The target is a DUF2188 domain-containing protein.

Target sequence: MPWDMKDYPASLKNFDPLLRKKTIEIANALLANGYEDDRAIPIAISQAKEWVNDASKEEKEAFDKEKNPKKSDKHDTSSSNPKLLDNAVEVFYEDDHWVVKTKEAKRASDTFDKKSDAVDRAHEIAENKDSEVIIYKKDGSRQK

Starting binder sequence: MSEEERREFVRRTFIEFRILLRVLKYPATDEGMFRVYRMLKRNYPELTFEDFLRFKRLVREMQ

Folding the sequences together gives this model.
Amino acid sequence: MPWDMKDYPASLKNFDPLLRKKTIEIANALLANGYEDDRAIPIAISQAKEWVNDASKEEKEAFDKEKNPKKSDKHDTSSSNPKLLDNAVEVFYEDDHWVVKTKEAKRASDTFDKKSDAVDRAHEIAENKDSEVIIYKKDGSRQK
Amino acid sequence: MSEEERREFVRRTFIEFRILLRVLKYPATDEGMFRVYRMLKRNYPELTFEDFLRFKRLVREMQ
């Protein structure tokens, strides 16, 4: 059953109105995607709190001005299947190291302290496999 | 975590990733998708950057 600002779970009773509104928005989207109430509510609370911590003042003000969530709102209900793609050699930063990873690698990853070393290794692997190198910045954006 | 639990975790978390991306109205750019990943990572520490890269590729293919 979807919620709104007048009909919401008691656990949201003492929330700040902005937090409550965001929680309901996320909860309704989860419910529309097949989540049960007992899973959707806790997930939505946690994610709404993270959104409040991450959002700018402008984003919060804009959201406050949006229409309140309605029980009749439409939601995207597309399901998703994880699909592991391609033979590219990827370079990314994780756990204080630069990692070189191929799609087929079960657990074989080369790790490096320096980005340049990881990039050099990735090009070596990609050349041998006639594939491409994809490099990611620490913020997750793709580098050329 | 068993291999089966890991696959189910990744599948479930990708669904949440897509829901959050759309609900929060973040653009499907590297920056917008990374914001959602960061939020999910704080609640699910076992989510990895490699998982995020998979999620980004899947989102782009579904468009």
């Amino acid at each position: 059953m979807p919620w709104d600002m007048k009909d919401y779970p008691a656990s949201l009773k003492n929330f700040d109105p902005l937090l409550r509104k965001k929680t309901i928005e996320i909860a309704n989207a989860l419910l529309a995607n097949g989540y049960e109430d007992d899973r959707a509510i806790p997930i939505a609370i946690s994610q709404a709190k993270e959104w409040v911590n991450d959002a700018s003042k402008e984003e919060k003000e804009a959201f406050d001005k949006e229409k309140n969530p309605k029980k009749s709102d439409k939601h995207d209900t597309s399901s998703s299947n994880p699909k592991l793609l391609d033979n590219a050699v990827e370079v990314f930063y994780e756990d204080d190291h630069w990692v070189v990873k191929t799609k087929e690698a079960k657990r074989a990853s080369d790790t490096f302290d320096k980005k340049s070393d990881a990039v050099d290794r990735a090009h070596e692997i990609a050349e041998n496999k006639d594939s491409e190198v994809i490099i990611y910045k620490k913020d997750g954006s793709r580098q050329k | 975590m068993s291999e089966e639990e890991r696959r189910e975790f990744v599948r479930r978390t990708f669904i949440e990733f897509r829901i959050l991306l759309r609900v929060l109205k973040y653009p499907a750019t590297d920056e917008g998708m990374f914001r959602v990943y960061r939020m999910l990572k704080r609640n699910y520490p076992e989510l990895t950057f490699e998982d995020f890269l998979r999620f980004k590729r899947l989102v782009r293919e579904m468009q």

All structures and binding outcomes described here are computed predictions, not measurements.

The first candidate carries I15L/M39W. Binder I15 only grazes target Y35, while binder M39, in helix 2, rests against target E50 and W51. The predicted binding call is a loss, so the starting design stays. The binder shifts: L15 meets target S80, and W39 lies against target S46, Q47 and E50, away from W51. Binder I19 and L20 also lose some packing, suggesting that the rigid indole fits less well than flexible methionine, although neither mutation is tested alone.

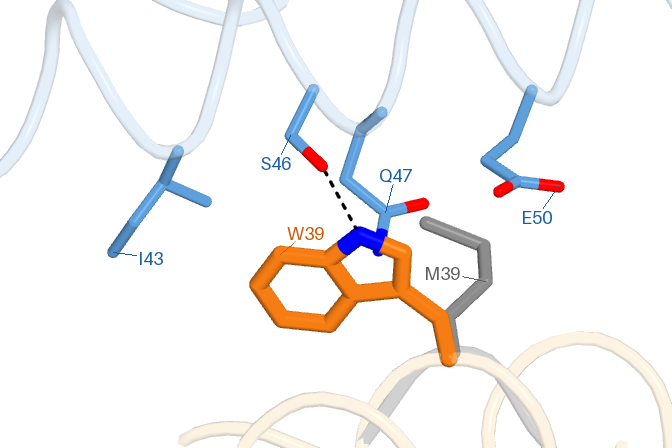
M39W near target I43, S46, Q47 and E50, with the old side chain gray, the new one orange and target residues blue. Throughout, dashed lines are the polar contacts of just the one model drawn; the discussion ignores those that don't recur across predictions.

Next comes R22K/L58R. Binder R22, in helix 1, forms a salt bridge with target D76, and binder L58, in helix 3, sits against target P82 and K83. As modelled, the pair leaves the binder about as sticky as before, and it is not kept. Lysine preserves the charge and the bridge, while R58 finds no lasting partner. The leucine's packing therefore appears dispensable.

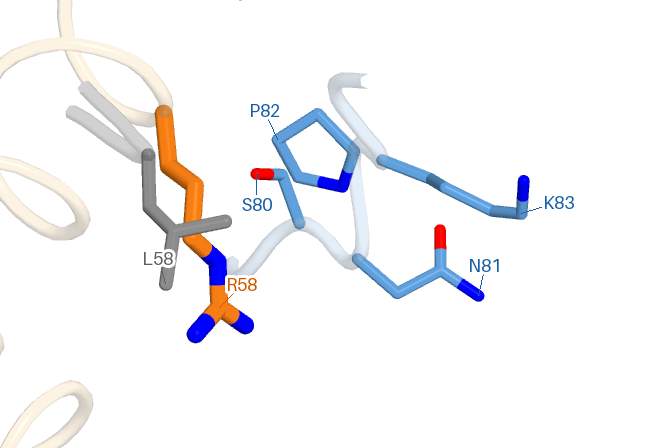
L58R beside target S80, N81, P82 and K83.

R22P/T48V/K56A replaces the same arginine, a loop threonine that brushes target E94, and a helix 3 lysine hydrogen-bonded to the backbone of target G140. The prediction flags it as probably indistinguishable from the starting design, which stays. None of the new residues holds a target contact, so neither the bridge nor the hydrogen bond seems essential.

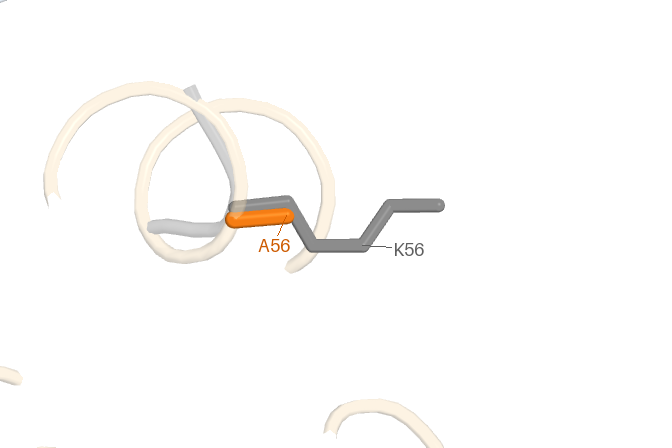
K56A, with no target residue near enough to be drawn.

T48E/L58E puts acids in place of the threonine near target E94 and the leucine on target P82 and K83. The pair seems to enhance predicted affinity and becomes the best design so far. Neither glutamate has a steady partner, so their contacts do not explain the gain. The binder does settle differently, bringing its V23 onto target A29.

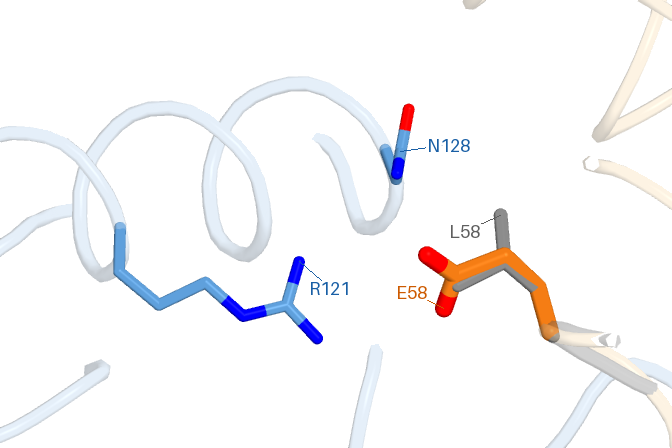
L58E with target R121 and N128.

R11F/I19Y/L20M alters helix 1. Binder R11 has no lasting contact, but I19 nestles against target A29, L30 and N33, and binder L20 against target I26 and Q47. Versus the best design so far, this variant is predicted to be a far weaker binder and is dropped. It cannot be placed reliably on the target. Plausibly, this largely nonpolar patch cannot accommodate the larger or longer side chains, though the individual effects are unresolved.

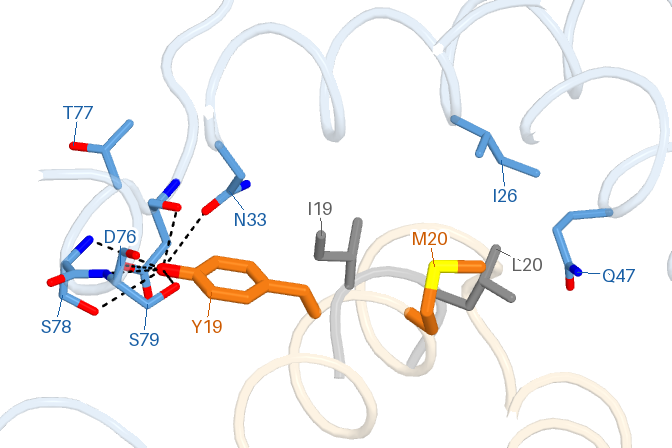
I19Y and L20M with target I26, N33, Q47 and D76 through S79.

In I15E/N43T, the outgoing isoleucine leans on target Y35, and the asparagine, in helix 2, hydrogen-bonds to target Q47. The computed binding call is a gain, and both mutations are carried forward. The new residues keep those same contacts, while a shift lets binder E16 pair with target R39. The benefit may come from this repositioning.

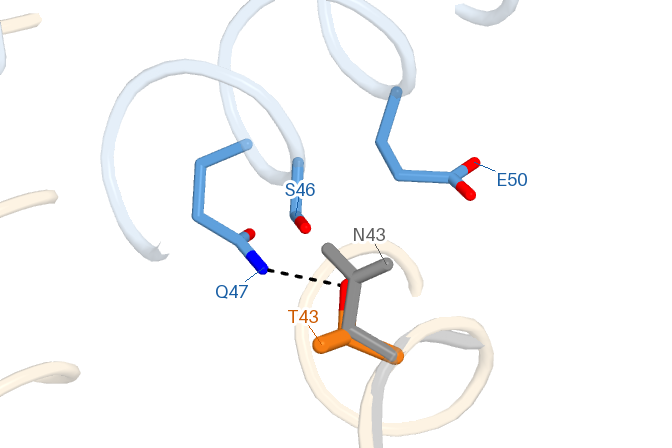
N43T beside target S46, Q47 and E50.

E58Q/E61I removes acids from helix 3. The former skims target Y136 and G140 through R142, the latter target R142 and K144. In the model, the binder becomes neither noticeably more nor less sticky, and the pair is set aside. Binder Q58 grazes target L85 and binder I61 meets target I134, but this added hydrophobic contact apparently counts for little.

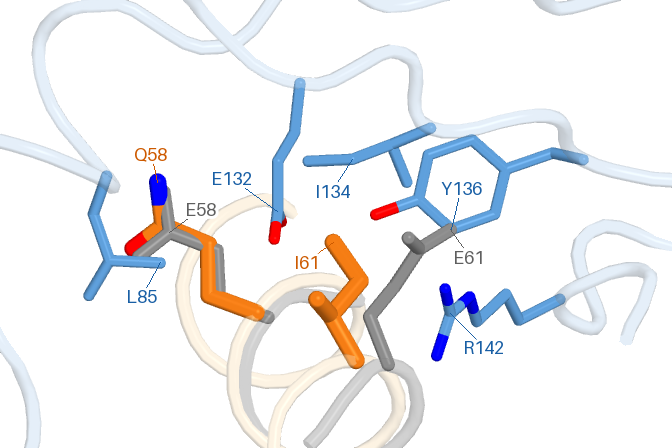
E61I and E58Q with target L85, E132, I134, Y136 and R142.

L20F/R22V changes the leucine lying on target I26 and Q47, and the arginine now hydrogen-bonded to the backbone of target D76. It is flagged as probably far looser in predicted binding than the best design so far, and is discarded. Binder F20 keeps the leucine's partners and reaches target L30, and binder V22 meets target S79, but the binder moves and loses its bridge to target R39. Since position 22 tolerates lysine and proline, the bulky ring at 20 is the likelier cause.

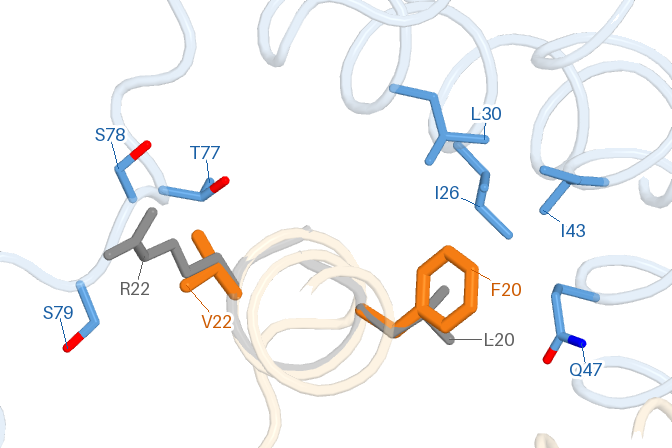
L20F and R22V with target I26, L30, I43, Q47 and S79.

R11L/R12W/E58W makes charged positions hydrophobic. Binder R11 lightly touches target E90 and K103, binder R12 sits near the like charge of target R39, and binder E58 skims the region around target G140. The set seems to diminish predicted affinity sharply and is not kept. Both L11 and W58 meet target P82, while W12 brushes target Y35 and R39. These contacts do not explain the loss, but they show that added packing need not improve a design.

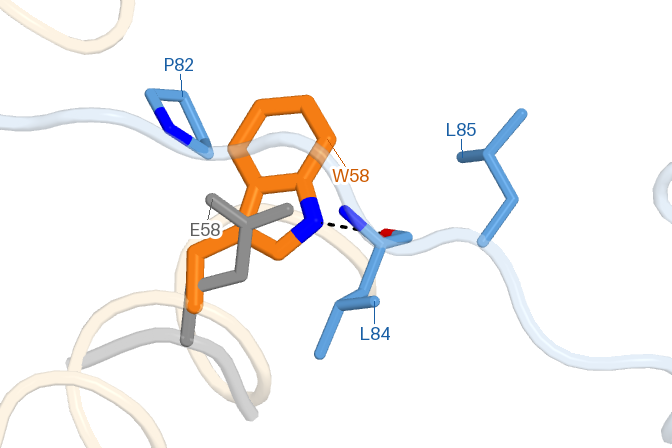
E58W beside target P82, L84 and L85.

E16D/E61V shortens the helix 1 glutamate that bridges to target R39 and rests on target I43, and replaces the glutamate skimming target R142 and K144. Against the best design so far, the variant is expected to be the weaker binder and is dropped. Binder D16 hydrogen-bonds to target Y35 instead, and V61 has no steady partner. Aspartate, one methylene shorter, probably cannot reach the old contacts.

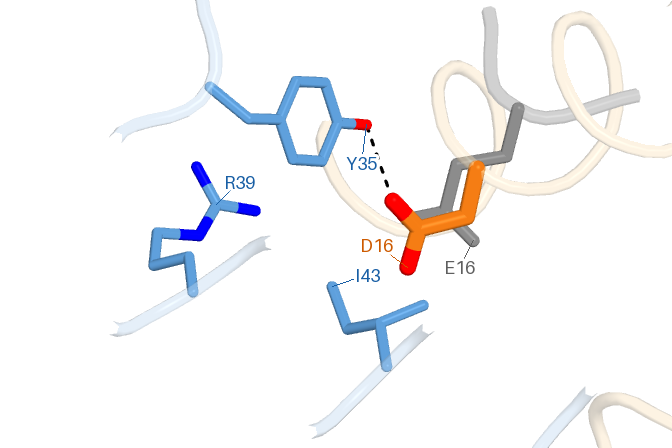
E16D with target Y35, R39 and I43.

E16I/R22P/F52Y replaces that same glutamate at target R39 and I43, the arginine bonded to target D76, and a helix 3 phenylalanine with no lasting contact. The predicted call is a gain, and all three mutations are kept. Binder I16 lies against target I43 without the salt bridge, while P22 and Y52 have no steady partners. Taken with the aspartate result, this suggests that nonpolar packing matters more than charge at position 16, although the accompanying mutations may contribute.

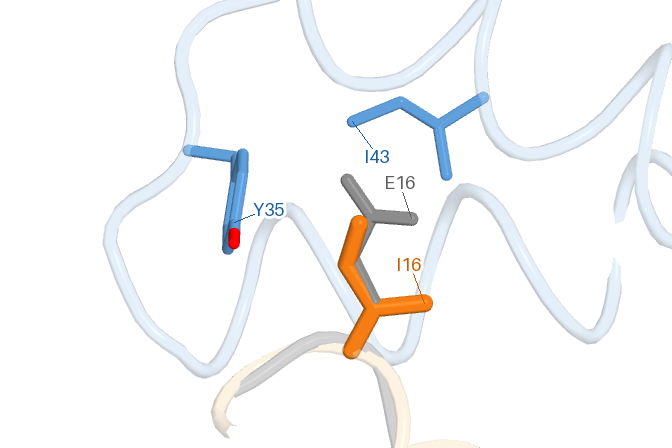
E16I beside target Y35 and I43.

R12Y/E15I/R57L removes further charges. Binder R12 lies near target R39, binder E15 hydrogen-bonds to target Y35 and touches P82, and binder R57 bridges to target E90. The set renders the modelled binder about equally sticky and is not adopted. Binder Y12 meets target I43, binder I15 meets target Y35, P82 and L85, and L57 disengages. The new contacts may simply offset the lost polar ones.

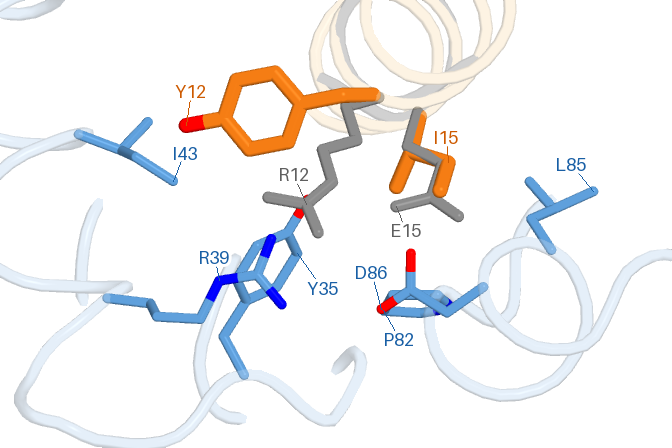
E15I and R12Y with target Y35, R39, I43, P82 and L85.

In K25E/R54G/F55I, the binder's loop lysine starts out bridging to target E25 and E66. In helix 3, its R54 leans on target L85 and its F55 has no steady contact. The prediction flags this candidate as probably looser, and it is rejected. None of the replacements engages the target, and binder R38 loses its bridge to target D54. Placing an acid beside acids is a likely cause, and glycine may also destabilize the helix.

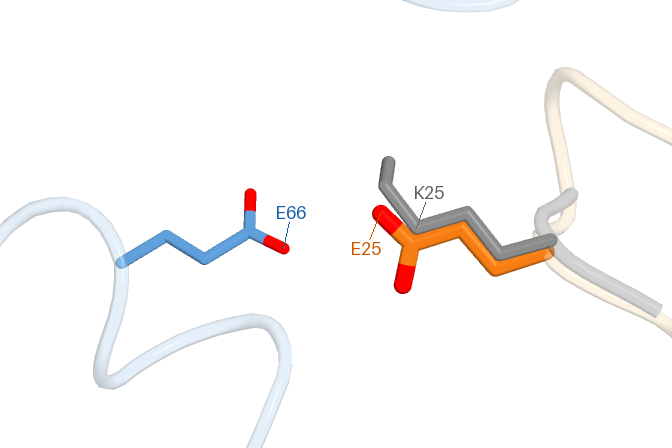
K25E with target E66.

R12D/R54Y/E61A changes the arginine near target R39, the arginine on target L85, and a glutamate now without a partner. It seems to leave computed affinity essentially intact, so the best design so far stays. Binder D12 grazes target Y35, while Y54 and A61 make no lasting contact. Any relief of repulsion at position 12 is apparently small or offset, and the packing of R54 looks expendable.

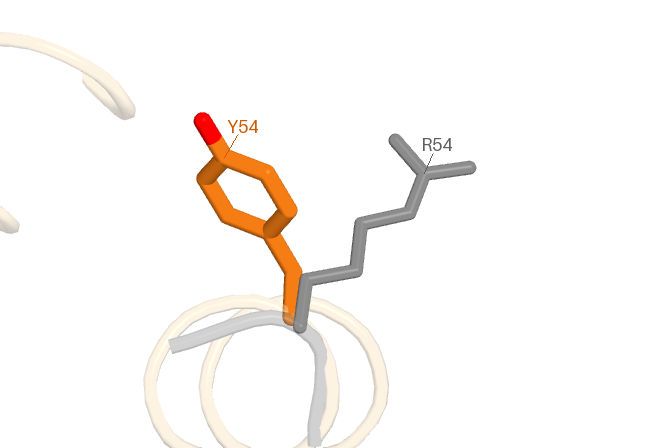
R54Y, with no target residue within drawing distance.

R6H/R12D/A28V combines the same charge reversal near target R39 with mutations at helix 1 and loop positions that lack steady contacts. Versus the best design so far, this variant is predicted to be the stronger binder and takes its place. Binder H6 brushes target K106, binder D12 brushes target Y35, and V28 remains unengaged. Removing repulsion may help, but R12D also appears in the preceding neutral candidate and cannot take sole credit.

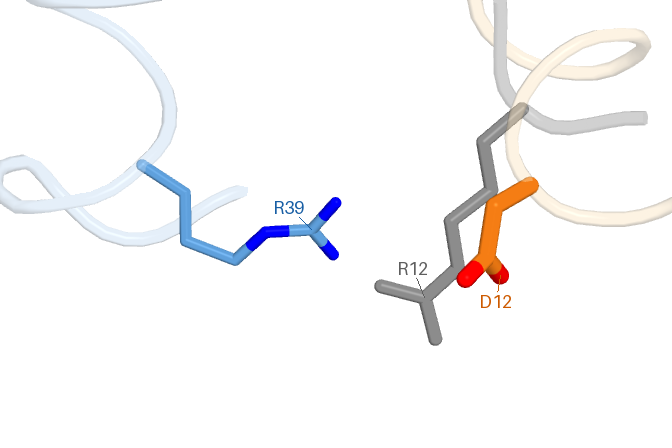
R12D with target R39.

L40F/K56L enlarges a helix 2 leucine that just reaches target Q47 and removes the lysine bonded to the backbone of target G140. The modelled binding call is a large loss, and the pair is dropped. Binder F40 presses on target Q47, L56 has no partner, and a shift pulls binder V23 and L24 off target A29 and K22, respectively. Because an earlier candidate tolerates K56A, crowding by phenylalanine is a likelier explanation than the lost hydrogen bond.

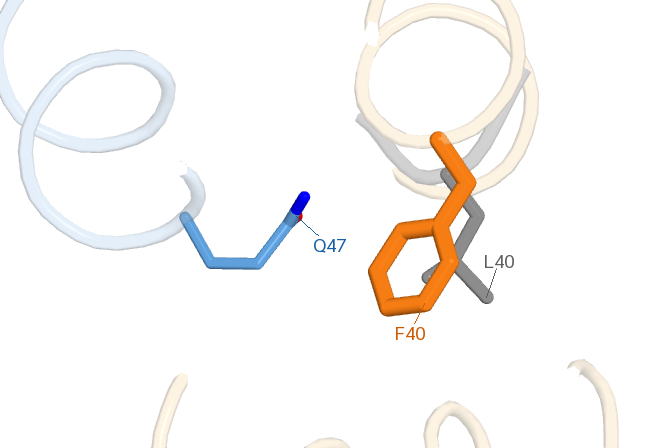
L40F beside target Q47.

R18Y/V23E/R35N spans helices 1 and 2. Binder R18 hydrogen-bonds to target N33, binder V23 sits against target E25 and A29, and binder R35 bridges to target D54 and E59. The mutations are predicted to make the binder far less sticky and are not kept. No dependable bound arrangement emerges. Forcing a carboxylate against target E25 while removing a favorable positive charge elsewhere could account for this.

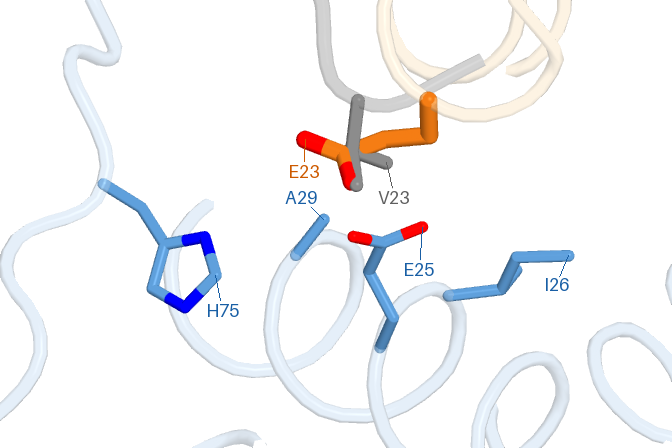
V23E with target E25, I26, A29 and H75.

R38P/M39Q/R42L rewrites one face of helix 2. Binder R38 bridges to target D54, binder M39 rests on target E50 and W51, and binder R42 both lies against and pairs with target E50. The prediction flags the set as probably far looser, and it is discarded. Binder P38 has no partner, Q39 contacts target Q47 and E50 but not W51, and binder L42 only grazes target E50. Lost charge pairing and a proline within the helix probably both contribute.

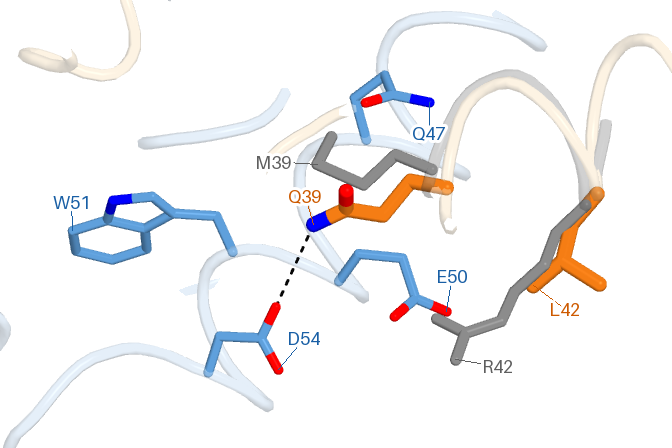
M39Q and R42L with target Q47, E50, W51 and D54.

The best design overall carries R6H/R12D/I15E/E16I/R22P/A28V/N43T/T48E/F52Y/L58E. Its interface is confidently modelled, and it is predicted to bind far better than the starting design.

Final binder sequence: MSEEEHREFVRDTFEIFRILLPVLKYPVTDEGMFRVYRMLKRTYPELEFEDYLRFKREVREMQ

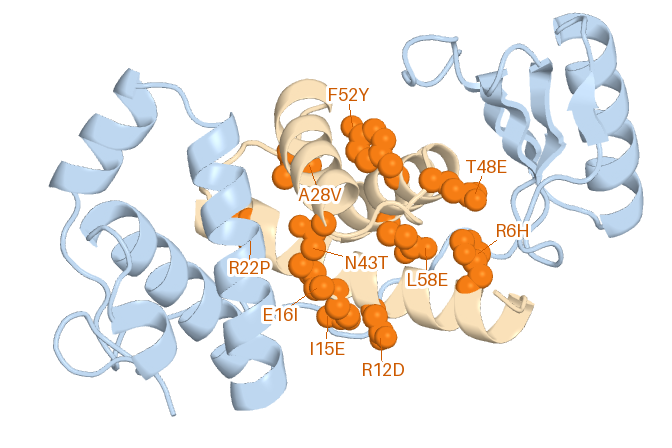
The final complex, with the target pale blue, the binder pale orange and side chains that differ from the start as orange spheres.

The predictions favor a helix 1 with moderately sized aliphatic side chains: I16 on target I43, I19 on target A29 and L30, L20 on target I26 and Q47, V23 on target E25 and A29, and L24 on target K22, I26 and W51. Helix 2 adds a flexible M39 against target E50 and W51, and a small polar T43 bonded to target Q47. Around this core, positive binder residues suit the target's acids: K25 for E25 and E66, R35 for D54 and E59, R38 for D54, and R42 for E50. Helix 3 also meets the target, including through L53 on target F92 and Y136, but tolerates several substitutions at positions 54, 56, 57, 58 and 61.

Because the mutations come in groups, these single-position preferences remain inferences. Taken together, the predictions argue against aromatic bulk at binder positions 19, 20, 39 and 40, aspartate at 16, acids at 23 or 25, and stripping helix 2 of its arginines.